# Nanobody design review: ribosomal protein eL33

The target is large ribosomal subunit protein eL33 from Methanopyrus kandleri.

Target sequence: MSEVKRGVIVNYRMGRHTQDPRQCIIEFEGVESRSEAAQLIGKEVIWKHPETGKVIRGKVVDTHGNNGAVRVRFERGLPGQALGTEVTLK

Starting nanobody, numbered sequentially: QLQLVESGGGLVQAGGSLRLSCTASGSAFLMGWFRQGPGKEREFVAVIIIKKGSTYYVDSVKGRFTISRDNAKNTLYLQMNSLKSEDTAVYYCAAKRLVSGGFTSYWGKGTRVTVSS

Backbone model:
Amino acid sequence: MSEVKRGVIVNYRMGRHTQDPRQCIIEFEGVESRSEAAQLIGKEVIWKHPETGKVIRGKVVDTHGNNGAVRVRFERGLPGQALGTEVTLK
Amino acid sequence: QLQLVESGGGLVQAGGSLRLSCTASGSAFLMGWFRQGPGKEREFVAVIIIKKGSTYYVDSVKGRFTISRDNAKNTLYLQMNSLKSEDTAVYYCAAKRLVSGGFTSYWGKGTRVTVSS
């Protein structure tokens, strides 16, 4: 890949009845349709803690809505302050 | 360089409403609102994806707050209805602009909202 695609965590799948608290909704730059989002399914997503540099890896598991958002499952739950932080797509 | 200027904060009774404004000097990938309550860390409130218009909210404000923008004025709004004491915080306008090598984040100075019971 010649260019690293960047996204932002915009929502958690959180609540008392959440089946998988490791899942987040992510908006990637330039991804604006469900068909474009579907091309990302299976790709690895990297979250890097802004202070410690610790890496948590995830994978795009599905599209979210019709406007290009994706759902990503991380290997472990992100810290509570991860909303609004950047991720990269491998 | 992106400049963000907030206004509209103040003192309001519980159940009341306020509208916050944020004027930006340029465009961004997303803009939104964060808040920091007394003794708490800054938390996400709402964002809008500028090109698409998609909006996202933290669960605690969903149905009560509405984020919107006026493209002609390059101004972001947060309409806050049914305010509760737990909404008391300094509210910050924020933006992320895509630059070579990733996103750069920009922050306003904040506007204080106090909700009295």
């Amino acid at each position: 890949m010649s260019e690293v695609k960047r996204g932002v965590i915009v929502n958690y799948r959180m609540g008392r009845h959440t089946q998988d608290p490791r899942q987040c909704i992510i908006e990637f730059e330039g991804v604006e349709s469900r068909s474009e989002a579907a091309q990302l399914i299976g790709k690895e997503v990297i979250w890097k803690h802004p202070e410690t540099g610790k890496v948590i890896r995830g994978k795009v598991v599905d599209t979210h809505g019709n406007n290009g958002a994706v759902r990503v499952r991380f290997e472990r739950g992100l810290p509570g302050q991860a909303l609004g932080t950047e991720v990269t797509l491998k | 360089q992106l400049q963000l200027v907030e206004s509209g904060g103040g003192l309001v009774q519980a159940g009341g409403s306020l509208r916050l404004s944020c004027t930006a000097s340029g465009s961004a990938f997303l803009m939104g609102w964060f808040r920091q309550g007394p003794g708490k860390e800054r938390e996400f409130v709402a964002v809008i994806i500028i090109k698409k218009g998609s909006t996202y909210y933290v669960d605690s404000v969903k149905g009560r707050f509405t984020i919107s923008r006026d493209n002609a004025k390059n101004t972001l709004y947060l309409q806050m209805n049914s305010l509760k004491s737990e909404d008391t915080a300094v509210y910050y306008c924020a933006a992320k602009r895509l630059v070579s090598g990733g996103f750069t984040s920009y922050w306003g100075k904040g506007t204080r909202v106090t909700v009295s019971s």

All structures and binding changes here are computed by a model rather than measured.

## The Arg6 strand and the Glu32 and Asn67 loops

Step 1 makes the binder mutations Lys51Arg + Phe103Trp. Lys51 forms a salt bridge with target Glu32, while Phe103 lies against target Arg6, Gly7, Val8 and Glu86. For this binder, the pair is predicted to hinder binding severely. No reliable complex emerges. Tryptophan may be too large for that strand surface, but either mutation could be responsible.

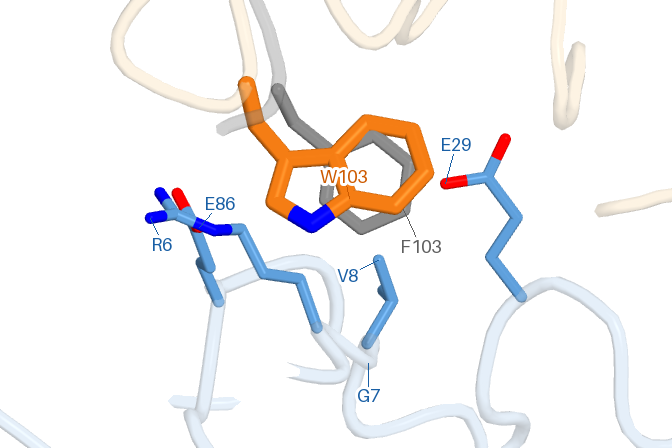
Phe103Trp beside target Arg6, Gly7, Val8, Glu29 and Glu86, with the old side chain gray, the new one orange and target residues blue. These views use one predicted model apiece and draw its polar contacts as dashes; the text counts only contacts that most of the models share.

Step 2 is Lys52Leu. The lysine forms a salt bridge with target Glu27, hydrogen-bonds to the backbone of Val31 and Asn67, and touches Glu32 and Asn67. The variant is modelled as a badly compromised binder, with no dependable placement on the target. Leucine may suit this polar site poorly, though its arrival cannot be separated here from the loss of lysine.

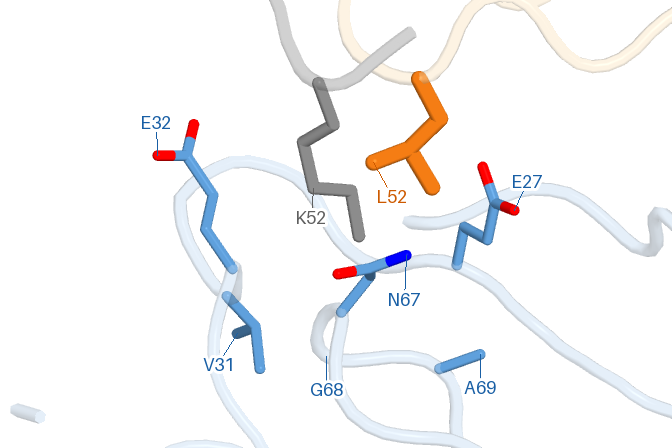
Lys52Leu among target Glu27, Val31, Glu32 and Asn67.

Step 3, Gly102Ser, changes a residue that only grazes target Arg6 and Glu86. Predicted affinity turns out higher, and the variant becomes the baseline. Serine grazes the same residues, so contacts do not explain the gain; it may make the binder's loop less flexible.

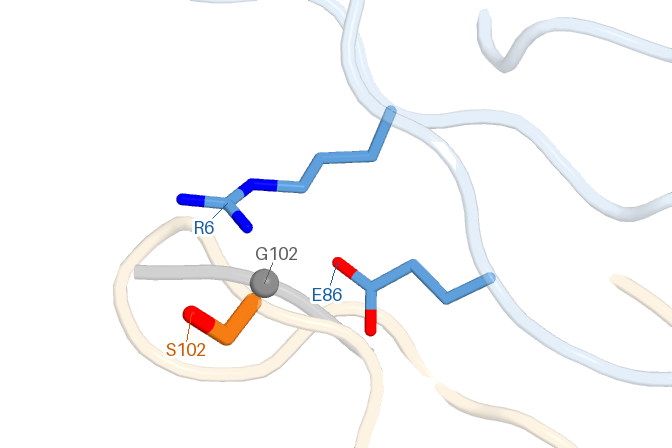
Gly102Ser near target Arg6 and Glu86.

Step 4 tries Lys52Thr + Ser105Thr. Lys52 ties into target Glu27 and the neighboring loops, whereas Ser105 has no lasting target contact. The combination is predicted to help binding and joins the baseline.

Thr52 rests against target Glu32 and Asn67 without lysine's salt bridge or hydrogen bonds, and Thr105 stays off the interface. Binder Ser54 gains a hydrogen bond to target Asn67, Tyr56 reaches target Ile25, and Phe103 reaches target Glu29. Binder Lys51 loses its salt bridge, and Phe29 its contact with target Val8. Lysine at 52 thus appears dispensable. A compact polar residue may let the loop settle better, though neither mutation is tested alone.

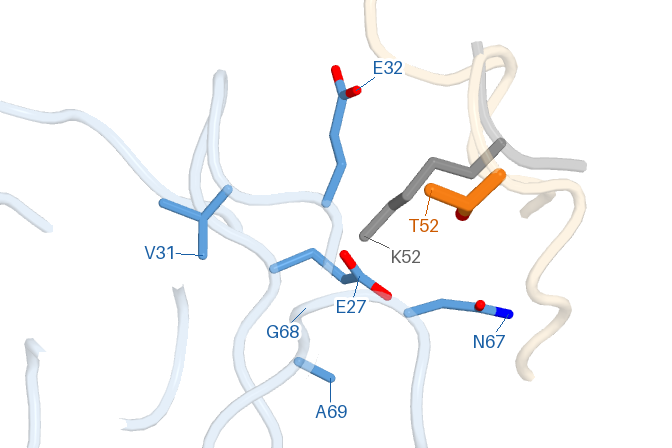
Lys52Thr among target Glu27, Val31, Glu32 and Asn67.

Step 5 is Thr55Ile + Leu98Phe. Thr55 makes no consistent contact, and Leu98 leans on target Arg6 and Glu29. In the model, the variant behaves about like the baseline, which is retained. Phe98 keeps leucine's partners and Ile55 finds none. Binder Glu41 gains a hydrogen bond to target Gln81, while binder Phe44, Val47 and Tyr56 lose contact with target Gly84, Val10 and Ile25, respectively. These shifts may offset one another.

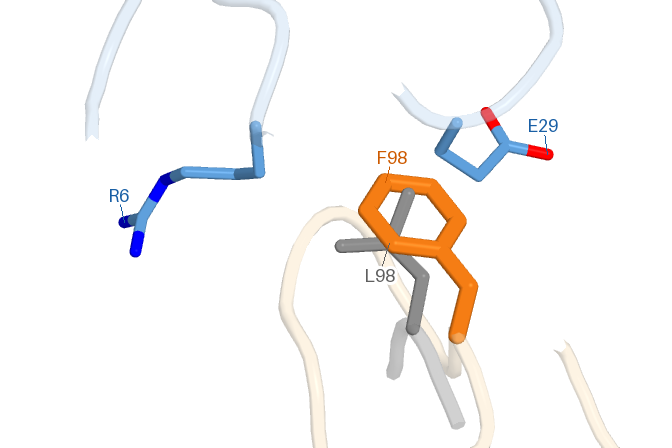
Leu98Phe beside target Arg6 and Glu29.

## Around target Glu27 and Arg6

Step 6 combines Ile49Gln + Tyr56Phe. Both original residues touch target Glu27; Tyr56 also hydrogen-bonds to it and covers target Val10 and Ile25. Computed affinity turns out far lower, and the binder's position becomes uncertain. Phenylalanine lacks tyrosine's hydroxyl, and glutamine makes a nonpolar side chain polar, so either could disturb the fit around Glu27.

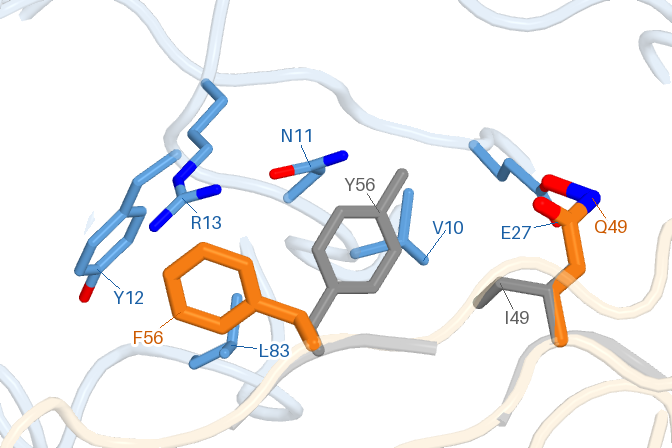
Ile49Gln + Tyr56Phe with target Val10 through Arg13, Glu27 and Leu83, the old binder overlaid on the new pose.

Step 7 tries Ile49Arg + Gly101Trp. Ile49 sits against target Glu27, and the Gly101 backbone hydrogen-bonds to target Arg6. For this binder, the mutations are expected to hinder binding greatly. No trustworthy pose results, although arginine could in principle pair with glutamate. Its length may crowd the site, or tryptophan may disrupt a loop shape that glycine permits.

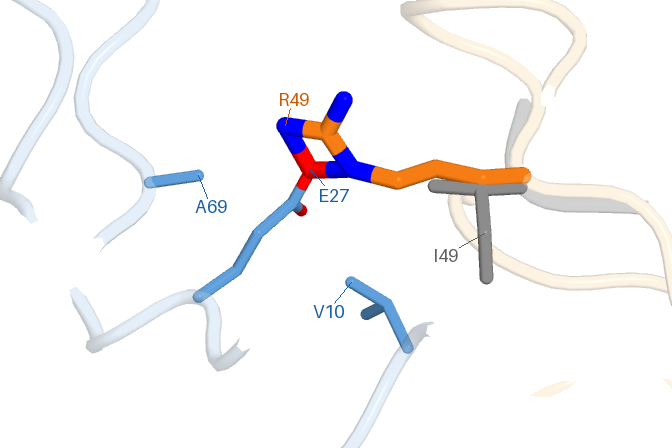
Ile49Arg with target Val10, Glu27 and Ala69, the old binder overlaid on the new pose.

Step 8, Ile49Phe + Lys51Ser, replaces side chains touching target Glu27 and Glu32, respectively. The variant is predicted to be a much poorer binder, and no convincing complex forms. Polar, charged and aromatic replacements for Ile49 have now fared badly. This suggests that isoleucine's shape matters, although each came with another mutation.

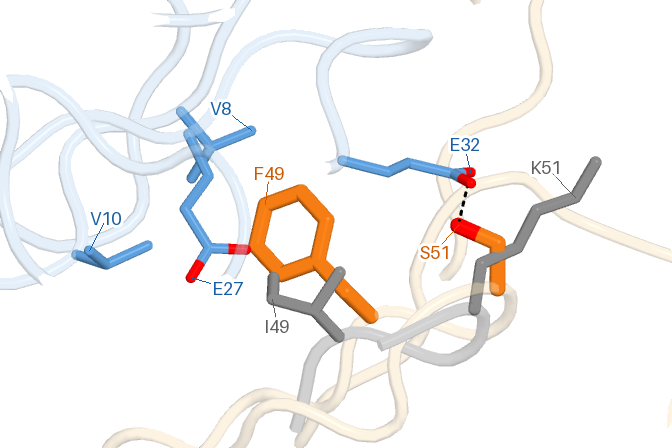
Ile49Phe + Lys51Ser near target Val8, Val10, Glu27 and Glu32.

Step 9 is Thr52Leu + Phe103Tyr. Thr52 meets target Glu32 and Asn67, while Phe103 spans target Arg6, Gly7, Val8, Glu29 and Glu86. Modelled affinity comes out far lower. The pose is too uncertain for its contacts to be interpreted. Leucine at 52 was damaging alone in step 2, making it a plausible cause, but tyrosine may contribute.

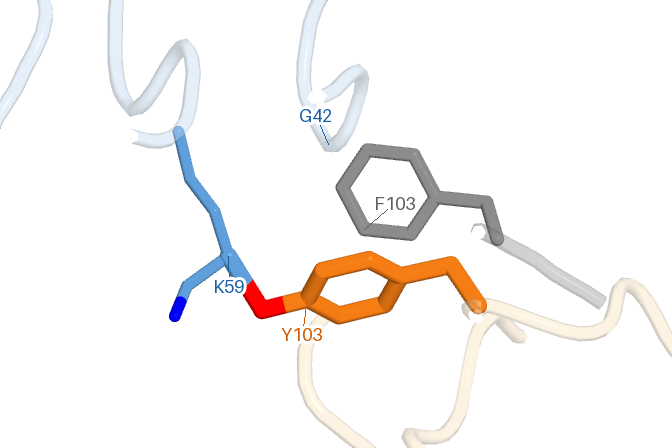
Phe103Tyr with target Gly42 and Lys59, the old binder overlaid on the new pose.

## Target Asn67 and the Gly84 backbone

Step 10 pairs Ser54Asn + Lys96Ala. Ser54 hydrogen-bonds to target Asn67; Lys96 lies along target Val8 and hydrogen-bonds to the backbone of Gly84. Together, the mutations are predicted to hinder binding sharply.

Asn54 keeps the Asn67 bond and adds bonds to target Glu27 and the Asn67 backbone, but Ala96 has no stable partner. Binder Phe44, Thr52 and Leu98 also lose contact with target Gly84, Asn67 and Arg6, respectively. Removing the long lysine probably costs more than the new bonds can repay.

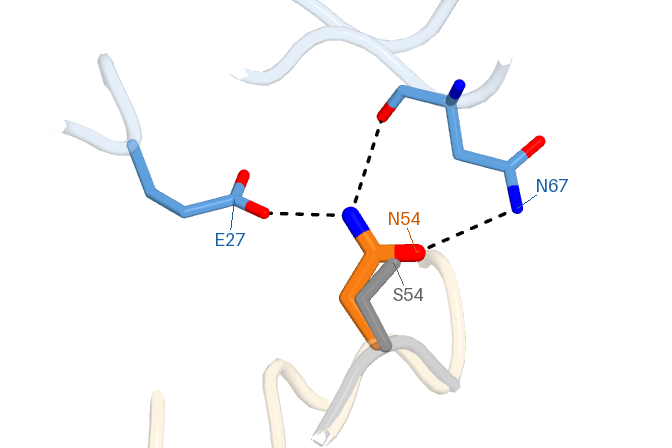
Ser54Asn beside target Glu27 and Asn67.

Step 11 tries Ser54Asn + Thr55Leu, again replacing the serine bonded to target Asn67, now alongside a threonine that is off the interface. The variant is modelled as a slightly improved binder and becomes the baseline. Asn54 makes the same hydrogen bonds as in step 10, and Leu55 has no persistent contact. Binder Phe29 regains target Val8, while binder Val47 loses target Val10. Asparagine is evidently tolerated, which points to Lys96Ala as the likely problem in step 10.

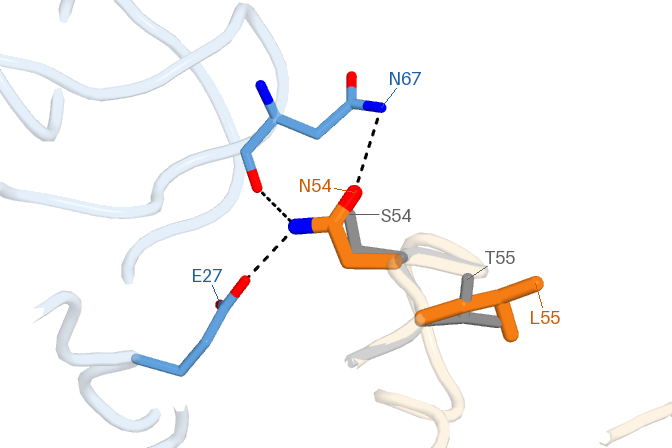
Ser54Asn + Thr55Leu with target Glu27 and Asn67.

Step 12 is the reversal Asn54Ser, removing the amide that bonds to target Glu27 and Asn67. Predicted affinity turns out essentially unchanged, and the baseline keeps Asn54. Serine bonds to Asn67 but misses its backbone and Glu27. Elsewhere, binder Asp59 and Lys62 reach target Met14, and the Phe103 backbone bonds to target Glu86. Asparagine's extra bonds seem either minor or replaceable, so they cannot be credited with the small gain in step 11.

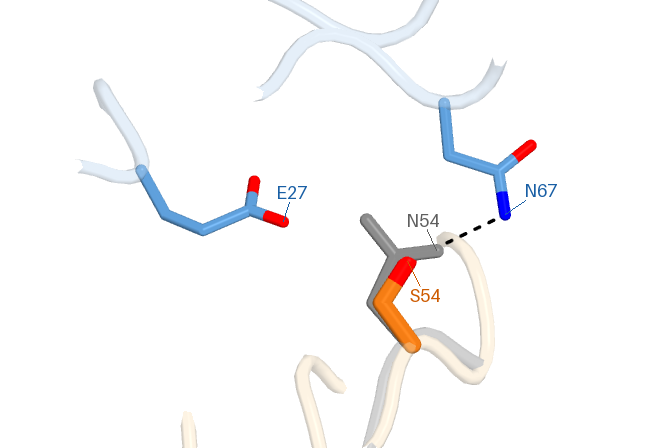
Asn54Ser beside target Glu27 and Asn67.

## The acidic loop at Glu29 and Glu32

Step 13 is Lys51Asp + Thr52Ser. Both original residues rest on target Glu32, and Thr52 also touches Asn67. The variant behaves in the model as a severely weakened binder.

Asp51 puts a negative charge beside target Glu32, and Ser52 only brushes Glu27 and Asn67. New contacts form with target Val10, Glu27 and Met14, but binder Phe29 loses target Val8, and binder Phe44 loses target Val10 and Gly84. Charge repulsion and the loss of threonine's methyl group are both plausible causes.

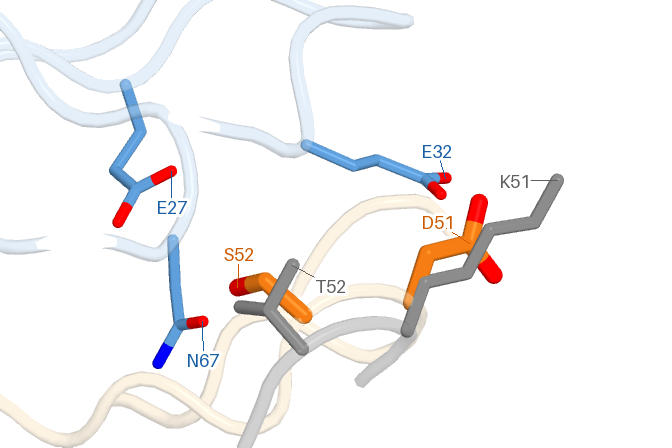
Lys51Asp + Thr52Ser near target Glu27, Glu32 and Asn67.

Step 14 tries Ser102Tyr + Phe103Tyr. Ser102 skims target Arg6 and Glu86, while Phe103 covers target Arg6 through Val8, Glu29 and Glu86. For this binder, the pair is predicted to hinder binding.

Tyr102 makes only glancing contact with Arg6. Tyr103 hydrogen-bonds to Glu29 but leaves Gly7 and Val8. Binder Lys96 gains a salt bridge with target Glu86, while binder Phe29, Phe44 and Thr52 lose target Val8, Val10 and Asn67, respectively. The hydroxyl at 103 may draw the ring off the strand, though Tyr102 could share the blame.

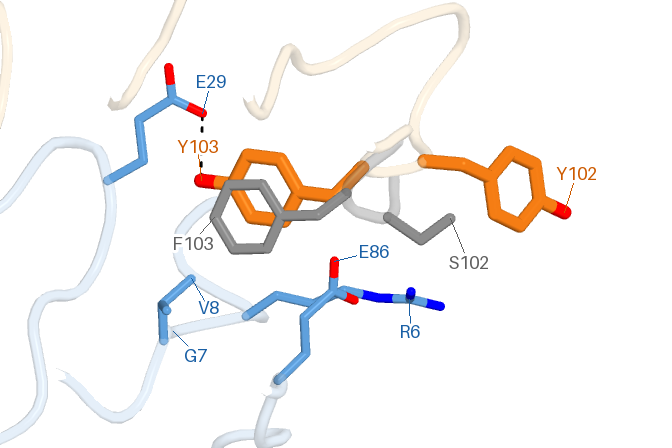
Ser102Tyr + Phe103Tyr with target Arg6, Gly7, Val8, Glu29 and Glu86.

## The whole interface

The best design is the baseline from step 11, carrying Lys52Thr + Ser54Asn + Thr55Leu + Gly102Ser + Ser105Thr. It is predicted to bind far better than the starting nanobody, and its interface is modelled with confidence.

Final sequence: QLQLVESGGGLVQAGGSLRLSCTASGSAFLMGWFRQGPGKEREFVAVIIIKTGNLYYVDSVKGRFTISRDNAKNTLYLQMNSLKSEDTAVYYCAAKRLVSGSFTTYWGKGTRVTVSS

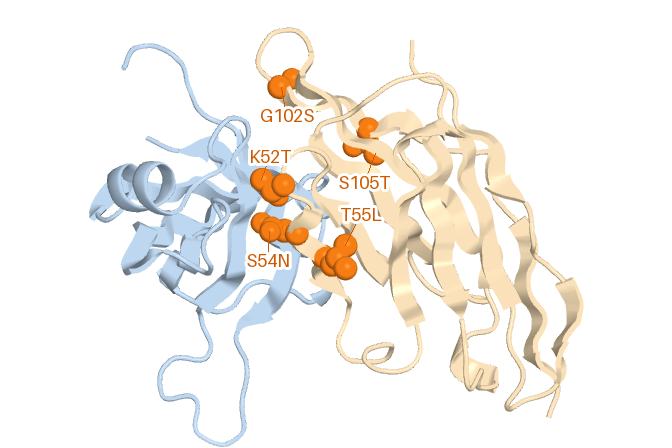
The final complex, with the target pale blue, the binder pale orange and side chains that differ from the start as orange spheres.

The predictions favor a binder that covers the target's strands with nonpolar and aromatic side chains: Phe103 over target Arg6 through Val8, Ile49 against Glu27, and Tyr56 across Val10 and Ile25 with a hydrogen bond to Glu27. They also favor keeping binder Lys96, which reaches the target's Gly84 backbone, and Gly101, bonded to target Arg6. These preferences all rest on paired mutations. Binder Phe29, Leu30, Phe34 and Phe44 add packing but are untested.

Beside the target's Glu32 and Asn67 loops, the predictions favor compact, polar threonine at binder position 52 and accept serine or asparagine at 54. Serine is preferred to glycine at 102, and position 98 appears to take leucine or phenylalanine. They argue most directly against leucine at 52, and more tentatively against an acid at 51, alanine at 96, a larger ring at 103 or replacing Ile49. Extra hydrogen bonds and salt bridges do not rescue predicted binding in the variants that give up packing on target Val8 from position 96 or 103.